# Notes on Designing a Minibinder for Profilin

## The target and its site

The target was profilin from *Entamoeba invadens*. Profilins are small proteins best known for binding actin.

Target sequence: MAWEQYVDSFLLGCEKGNGGAIVGYDGLVWSCFSNANFGLTQEEAKTLAKSAAGNIENLKTVDLIVGGKKFEITHVDTEKNCATAKHEDGGLSMYKTKKTLVIGFYANNNTTPEQNAEATYHCAKYMLDLDY

The site joined two target helices and nearby loops. One helix supplied E4, Q5, Y6, D8, S9, L11, L12 and G13, and ran into a loop with C14, E15 and K16. The other supplied E118, A119, H122, C123, K125 and Y126. F33 sat on a separate loop. The surface was therefore mixed: greasy patches at L12 and Y126, acids at D8 and E118, and a base at K16.

The binder was a 77-residue minibinder of three helices.

Starting sequence: SEERRRLEAELEAYARAFAREKQALQRELDASSDPEERERIALEIQNLKDEYRPIFLYYKKRLPSDDFYRVFFRGLQ

The two are predicted to dock like this:
């Protein structure tokens, strides 16, 4: 299955600022895409996924680094298995599936935190419906 | 409604076409070792995304969010 196409959902949020990843809790990168000035790297995505593996709340205990910049957690929801974070120039949404962490990020532009979370949530939900 | 069914069918067809076109270009990129050819193919992939973006935004505005994404991701498979 070509997982690269699932991160294309982030095309809807922004022309230039969106990126995303799907990363296994074991650190295997299923897909990673970035076209922003400070893009999410595969190593950053692996670190986030491994940190979230047991419990989404574990993300509160680590430095959230995307594109070399530190993001601050803004919300964690253990019932929905998701978290959001922000930096002055952008934000992230992270949703856990059975096997992966789905990461959506945006740079400050016309994309809102809600739009980014919506796109990220739907990618994760689709994977959960397929038992991933 | 009949209009919703039509919009969903159109969206799924566009998503499927996008996925197939992108996969074909990605295979071509993966098979190339020529830096100039790789750059041209990468540009073609970006152009493809730019061409489809307004199409997908059209449907996103006209469908409930859950229906849009369900159909969009189904088409990408």
């Amino acid at each position: 299955m070509a997982w690269e196409q699932y991160v294309d959902s982030f095309l809807l949020g922004c022309e230039k600022g969106n990126g995303g990843a799907i990363v296994g809790y074991d650190g295997l990168v299923w897909s990673c895409f970035s076209n922003a000035n400070f893009g999410l790297t595969q190593e950053e995505a692996k670190t986030l996924a491994k940190s979230a593996a047991g419990n989404i709340e574990n993300l509160k205990t680590v430095d959230l680094i995307v594109g070399g910049k530190k993001f601050e957690i803004t919300h964690v929801d253990t019932e929905k298995n998701c978290a959001t974070a922000k930096h002055e120039d952008g934000g992230l949404s992270m949703y856990k599936t059975k096997k992966t962490l789905v990461i959506g990020f945006y740079a400050n532009n016309n994309t809102t935190p809600e739009q980014n979370a919506e796109a990220t949530y739907h990618c994760a939900k689709y994977m959960l419906d397929l038992d991933y | 409604s009949e209009e919703r069914r039509r919009l969903e069918a159109e969206l799924e067809a566009y998503a499927r076409a996008f996925a197939r076109e992108k996969q074909a270009l990605q295979r071509e990129l993966d098979a190339s070792s020529d830096p100039e050819e790789r750059e041209r193919i990468a540009l073609e992939i970006q152009n493809l995304k730019d061409e489809y973006r307004p199409i997908f935004l059209y449907y996103k505005k006209r469908l409930p969010s859950d229906d849009f994404y369900r159909v969009f991701f189904r088409g990408l498979q």

Every structure here was computed, and the changes in binding are a model's predictions, not laboratory observations. Whether any of these designs really binds is unknown.

Each candidate below was built on the running best, meaning the best-ranked design up to that point.

## Binder helix 3 along the target's E118–Y126 helix

The opening candidate carried K60I + F68Q + Y69H + L76E. It ranked far worse, so the starting design remained the running best. There, K60 on helix 2 formed a salt bridge with target E118, and Y69 on helix 3 packed against E118, A119 and H122. The model could not place the new version reliably. Isoleucine cannot replace lysine's charge, which may have contributed, but the four replacements cannot be separated.

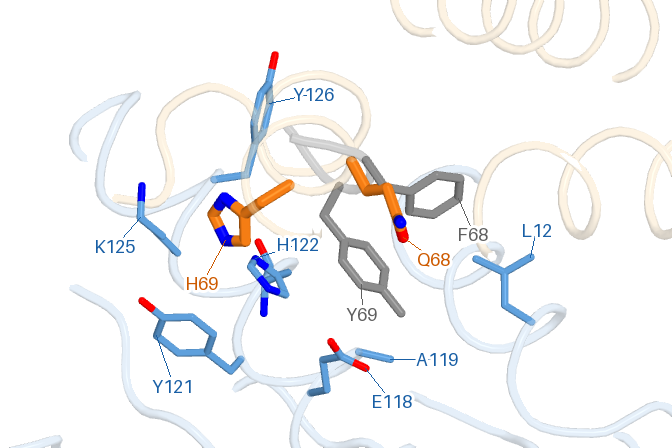
Y69H and F68Q laid onto the earlier design's pose, with the old side chains gray, the new ones orange, and target residues including E118, A119 and H122 blue. Only one of the repeated predictions is pictured each time, with dashes for its possible hydrogen bonds; a bond that most other predictions lack is treated as absent in the text.

Next came Q23K + S65P + D66E + F73K. The modelled interaction got far weaker, and the candidate was set aside. In the running best, S65 hydrogen-bonded to E118 and H122, D66 hydrogen-bonded to H122, and F73 lay across Y6, S9, H122, C123 and Y126. No dependable arrangement survived the replacements. One likely factor was the charged lysine at 73, where the target offered largely nonpolar and aromatic contacts.

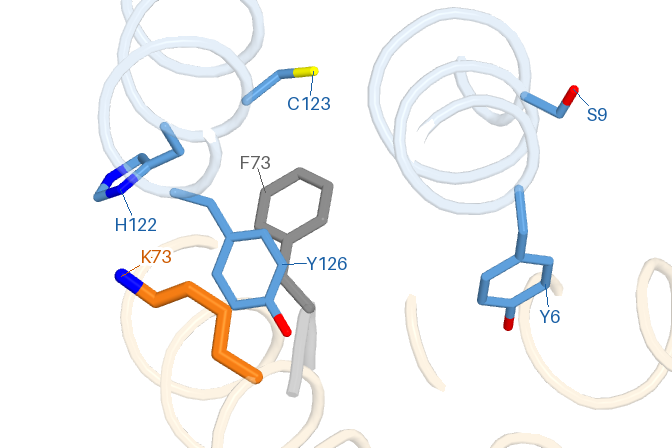
F73K beside target residues Y6, S9, H122, C123 and Y126.

The following candidate combined F68R + Y69D + R70Q + F73L, and it too ranked far worse. The running best did not change. Y69 and F73 had been the main contacts among these four positions; F68 had no lasting contact and R70 only grazed Y126. The model gave no trustworthy pose. Aspartate at 69 put a negative charge where Y69 had met E118, a plausible source of repulsion, though F73L came along with it.

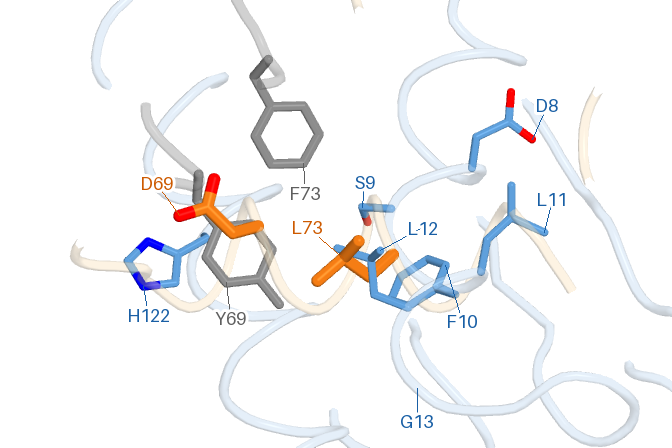
F73L and Y69D laid onto the earlier design's pose, near target residues S9, L12, G13 and H122.

With R53A + F73H + Q77L, the candidate ranked worse, and the running best was kept. Q77, in the loop after helix 3, had hydrogen-bonded to Y6 and Y126 and packed on Y126. R53 had made only light contact around L11 to E15. The new pose was too uncertain to read. Leucine cannot make the side-chain hydrogen bonds that glutamine can, which may have mattered, but F73H and R53A changed at the same time.

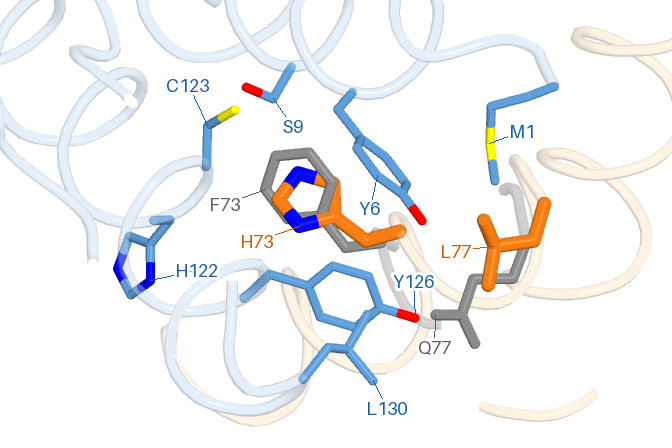
F73H and Q77L near target residues Y6, S9, H122, C123 and Y126.

L57M + D66E + Y69F made a gentler set on paper, since each new side chain resembled the old one. Even so, the modelled interaction got far weaker, and the running best stood. Y69 had packed on E118, A119 and H122, while D66 had both hydrogen-bonded to and packed on H122. The replacements left no clear pose, and the earlier contacts do not show why such modest changes cost so much.

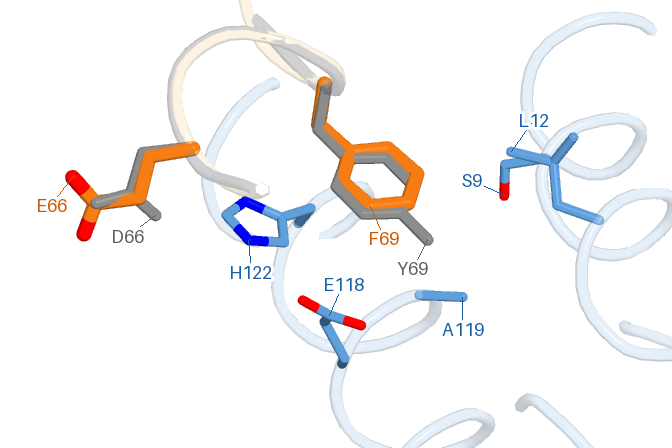
Y69F and D66E laid onto the earlier design's pose, facing target residues E118, A119 and H122.

R53V + L57F + Y69H followed, and this candidate ranked far worse; nothing was carried forward. L57 had no lasting target contact at this stage and R53 only a loose one, so Y69 was the established contact among the three. Histidine is smaller and more polar than tyrosine, which may have suited the packing against A119 and H122 less well. With no reliable pose, that remains a guess.

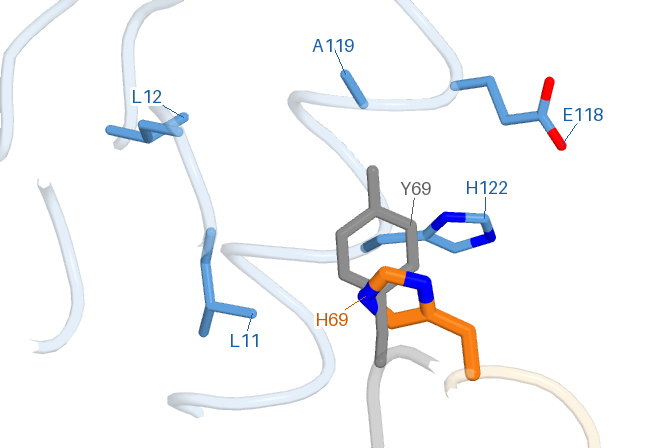
Y69H near target residues L11, L12, E118, A119 and H122.

## Binder helices 1 and 2 around D8, L12 and F33

The next candidate carried L11Q + K49R + Y69W. It ranked better and became the running best. On helix 2, R49 kept the salt bridge that K49 had made with D8 and also packed on L11 and F33. W69 exchanged packing on E118 for packing on S9, while still covering A119 and H122. Q11, like L11, touched nothing steadily, and D66 lost its packing on H122. The larger side chains at 49 and 69 probably helped, although their shares cannot be told apart.

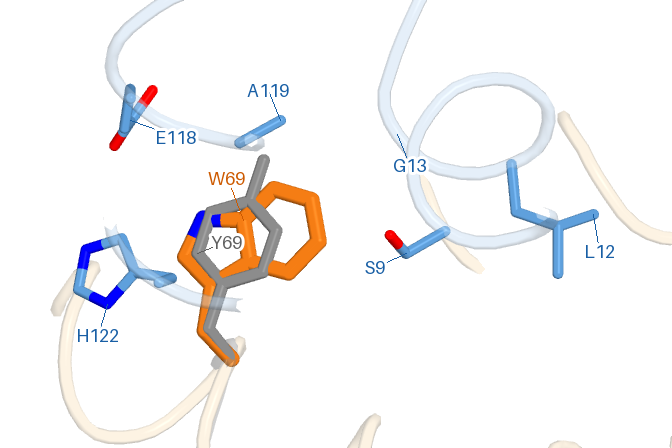
Y69W near target residues S9, L12, G13, E118, A119 and H122.

R49Y + D66E + F72I was then tried on this new background. It ranked far worse and was dropped. R49 had paired with D8 and packed on L11 and F33, F72 had packed on S9 and L12, and D66 had only brushed H122. No firm pose emerged. Tyrosine lacks arginine's positive charge, so a lost salt bridge with D8 is a reasonable suspect, but not an isolated one.

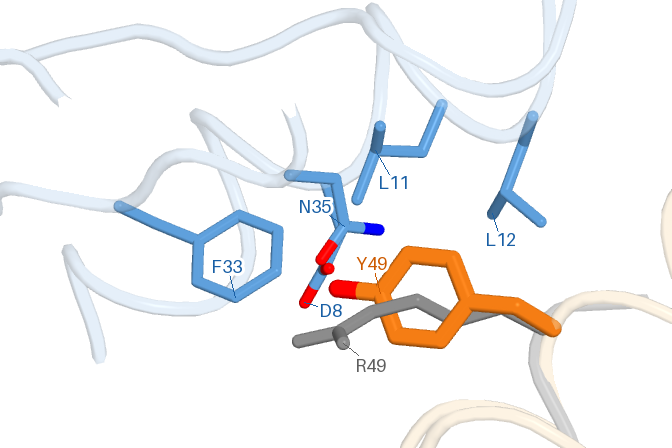
R49Y laid onto the earlier design's pose, near target residues D8, L11, L12 and F33.

In Q23K + R49F + F73E, the modelled interaction again got far weaker, and the running best stayed in place. Phenylalanine at 49 could not form a salt bridge with D8. Glutamate at 73 brought a charge to the spot where F73 had packed on Y6, S9, H122, C123 and Y126. Either could have hurt, and the lack of a believable pose prevents a finer verdict. Q23 had made only slight contact with A2 and Q5.

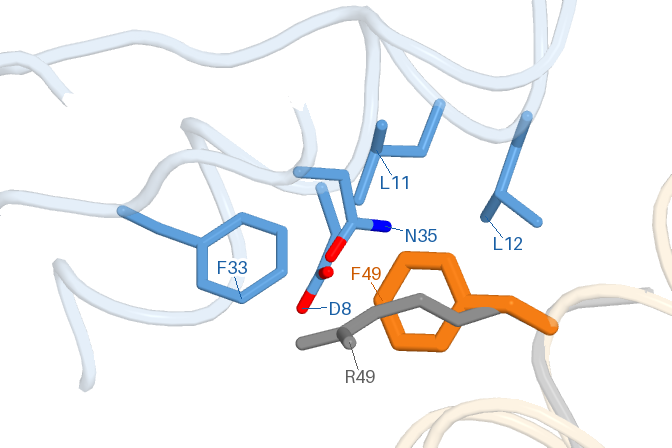
R49F laid onto the earlier design's pose, near target residues D8, L11, L12 and F33.

The candidate F18N + D50I + Y52W ranked far worse, and the running best was unchanged. F18 on helix 1 had packed on D8 and L12, D50 on helix 2 had formed a salt bridge with K16, and Y52 had barely met L12. The replacements shrank the nonpolar group at 18 and removed the charge at 50. Both losses plausibly mattered, but the model offered no settled structure to confirm it.

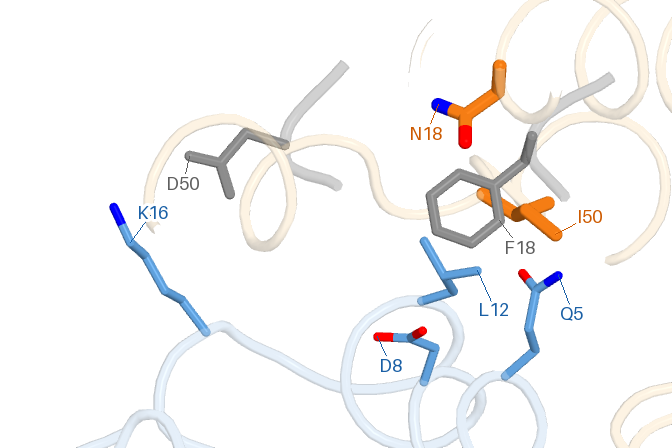
D50I and F18N laid onto the earlier design's pose, near target residues Q5, D8, L12 and K16.

## Binder helix 3 between the two target helices

S65A + D66E + F72L + F73L came next, all on helix 3. It ranked far better and became the running best. Some direct contacts actually shrank: A65 lost the hydrogen bonds to E118 and H122, L72 kept S9 but not L12, and L73 kept Y6, S9 and Y126 but not H122 or C123. Elsewhere, W69 gained a hydrogen bond to E118, F68 packed on G13, and the K60 side chain hydrogen-bonded to G13's backbone. Perhaps the smaller leucines made room for these neighbors, though no single replacement can take the credit.

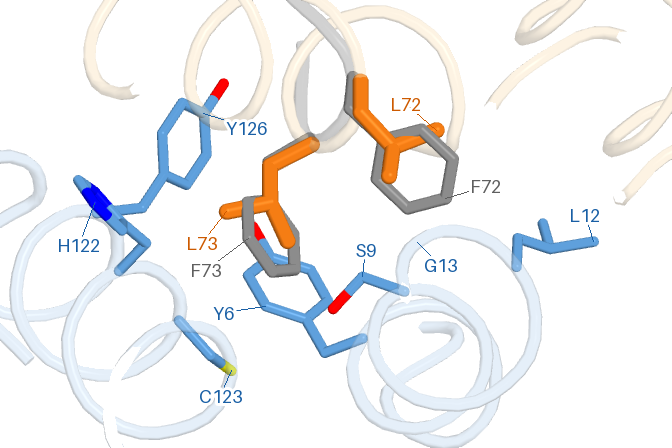
F73L and F72L near target residues Y6, S9, L12, H122, C123 and Y126.

R49Y + W69Y + L72I + L73F partly revisited earlier side chains. The modelled interaction got far weaker, and the candidate was rejected. F73 regained H122 and C123, and I72 regained L12, yet Y69 lost S9, G13 and the hydrogen bond to E118. Y49 still hydrogen-bonded to D8, but without a salt bridge. R53 and L76 also lost their packing on L12. The added contacts evidently did not make up for the losses, at least in the prediction.

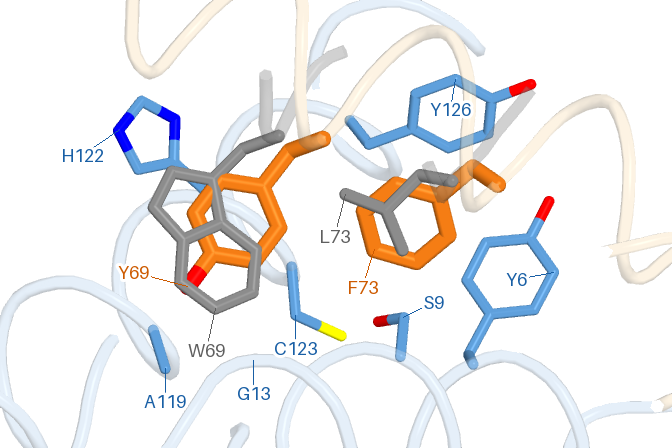
W69Y and L73F near target residues Y6, S9, G13, A119, H122, C123 and Y126.

With E8M + L57E + W69Y, the candidate ranked worse, leaving the running best intact. L57 had packed on G13 and E15; E57 instead brought its negative charge close to the negative E15. Y69 kept much of the packing, and its side chain hydrogen-bonded to G13's backbone, but it lost S9 and the hydrogen bond to E118. Repulsion at E15 is a sensible partial explanation. Position 8 touched nothing steadily before or after.

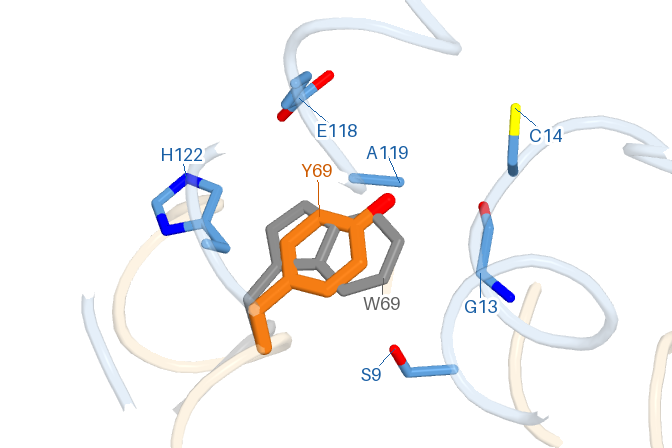
W69Y near target residues S9, G13, C14, E118, A119 and H122.

The candidate Q23R + L43Q + Y58E ranked better and became the running best. None of the three new side chains held a steady target contact, and Q23 had only skimmed Q5 before. The one recorded gain was L57 packing on C14. Contacts therefore explain little. Two of the replacements put polar or charged groups in place of largely nonpolar ones away from the target, but whether that drove the change is unclear.

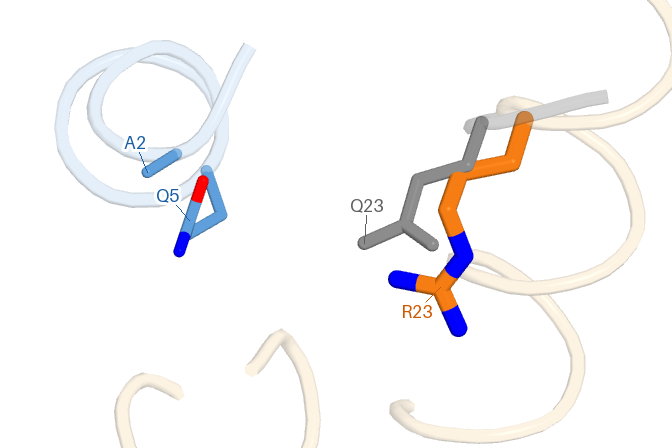
Q23R near target residues A2 and Q5.

## Binder helix 2 and the C14–K16 loop

R49Y + A65S + R70Y was tested next. It ranked far worse, and the running best was retained. Some contacts looked favorable: S65 hydrogen-bonded to E118, and Y70 packed on Y126. Y49 hydrogen-bonded to D8 and packed on L11 and L12, but gave up the salt bridge and the packing on F33. The loss of arginine's charge beside D8 is the likeliest contributor visible in the contacts.

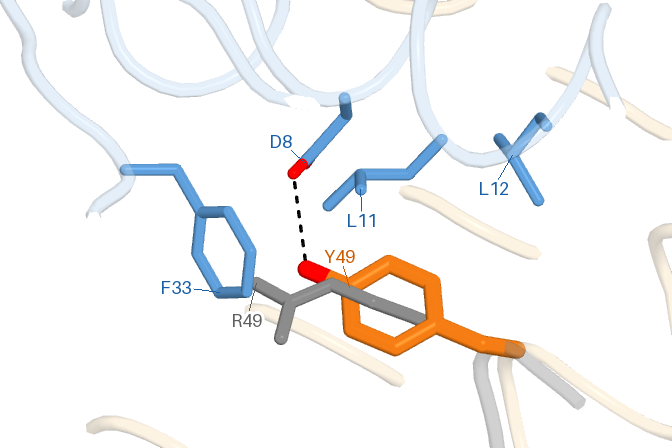
R49Y near target residues D8, L11, L12 and F33.

R49S + R53K + E66V brought another far weaker modelled interaction, and it was not adopted. By now the R53 side chain hydrogen-bonded to the backbone of L11 and C14 and packed on E15 and K16, while E66 packed on H122. Serine at 49 was too short and uncharged to stand in for arginine's salt bridge with D8. That probably hurt, but the pose was unresolved and R53K may have contributed.

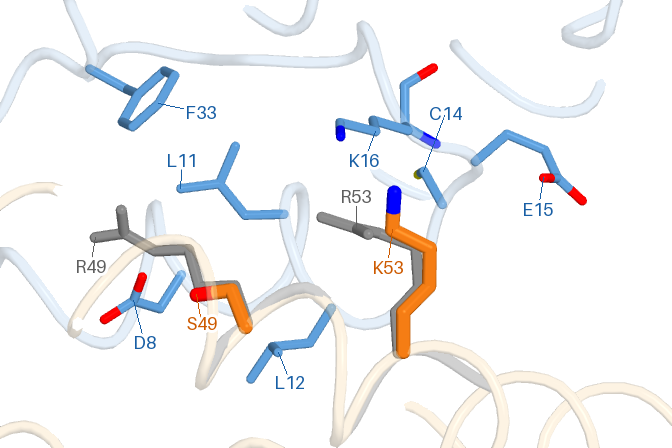
R53K and R49S laid onto the earlier design's pose, near target residues D8, L11, C14, E15, K16 and F33.

For F18Y + K60P + F68L, the candidate ranked far worse, and the running best held. F18 had packed on D8 and L12, F68 on G13, and the K60 side chain had hydrogen-bonded to G13's backbone. Proline commonly disrupts helices and has no side-chain group for that hydrogen bond, so K60P is a strong suspect. Without a clear pose, the two phenylalanine replacements cannot be excused or blamed.

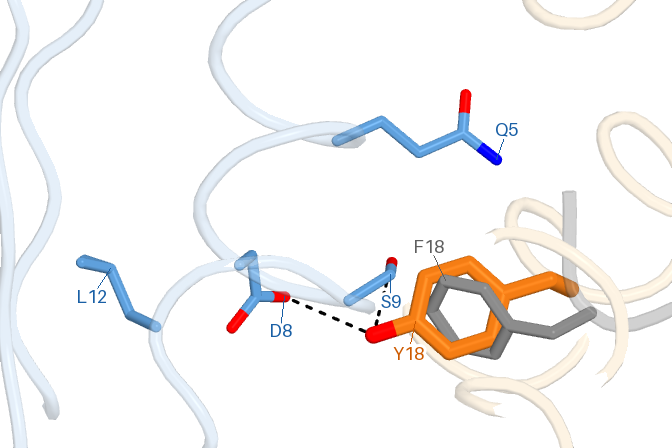
F18Y near target residues Q5, D8, S9 and L12.

R53V + R70K + L73E also ranked far worse and was discarded. V53 packed on L12 but lost R53's hydrogen bonds and its packing on E15 and K16. E73 hydrogen-bonded to S9 and kept Y126, but no longer packed on Y6. K22 lost its salt bridge with E4, and L57 lost G13 and C14. A charged group in 73's largely nonpolar setting probably weakened the fit, alongside the losses at 53.

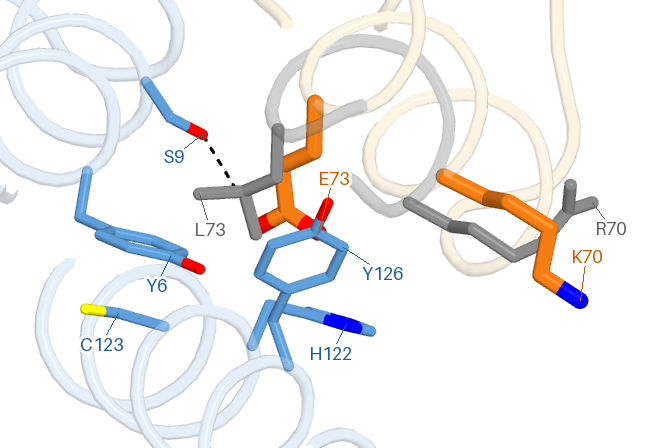
L73E and R70K near target residues Y6, S9, H122, C123 and Y126.

Finally, R53E + F56L + K60E was tried. The modelled interaction got far weaker, so the running best stood. F56 had packed on L12, and R53 and K60 had made their hydrogen bonds to the target's backbone. Both basic residues became acidic in a region containing E15 and E118, so repulsion is a fair inference. No usable pose was found, and the effect of F56L remains unknown.

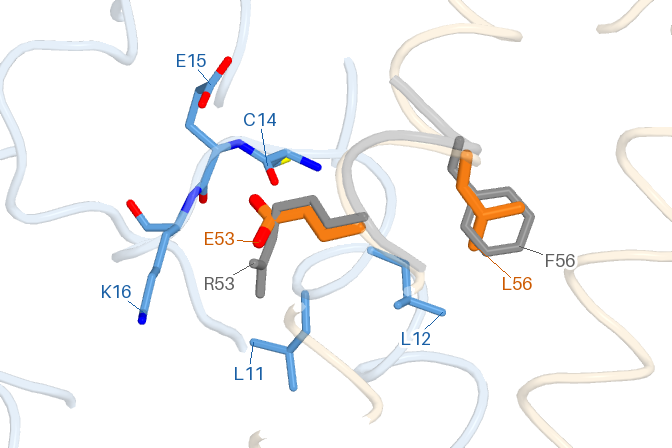
R53E and F56L laid onto the earlier design's pose, near target residues L11, L12, C14, E15 and K16.

## The whole interface

The overall best was the candidate that introduced Q23R + L43Q + Y58E, on top of the replacements carried forward before it. It ranked far better than the starting design.

Final sequence: SEERRRLEAEQEAYARAFAREKRALQRELDASSDPEERERIAQEIQNLRDEYRPIFLEYKKRLPAEDFWRVLLRGLQ

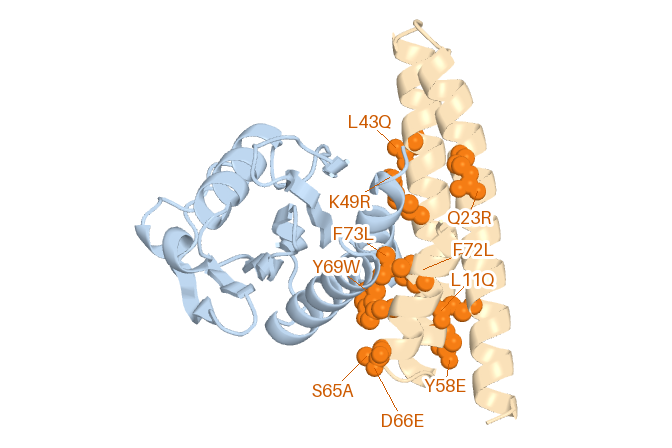
The whole final complex, with the target pale blue, the binder pale orange, and the side chains that differ from the start shown as orange spheres.

## What this target wants from a binder

The predictions favor a basic side chain facing D8. Arginine at 49 was part of the gains, while tyrosine, phenylalanine and serine there all appeared in weaker candidates. Nearby, K22 paired with E4 and D8, and D50 paired with K16.

Along the C14–K16 loop, arginine at 53 and lysine at 60 are the side chains to keep, since both reached the target's backbone. No replacement at either position ranked better, though none was tested alone.

Against L12, G13 and C14, the final design relied on nonpolar groups at 18, 56, 57, 68 and 76. Acid at 57 is best avoided because of E15.

On helix 3, tryptophan at 69 looks best: it spanned both target helices and hydrogen-bonded to E118. Tyrosine, phenylalanine, histidine and aspartate there never accompanied a gain over the running best. At 73, leucine suited the patch formed by Y6, S9 and Y126 in the final setting, while lysine, histidine and glutamate all came with weaker predictions. Leucine at 72, alanine at 65 and glutamate at 66 improved the ranking only as a group with L73, so their separate worth is unknown.

The broadest lesson is that more contacts did not guarantee a better prediction. Matching charge at D8 and keeping nonpolar groups over the greasy patches were the more consistent guides.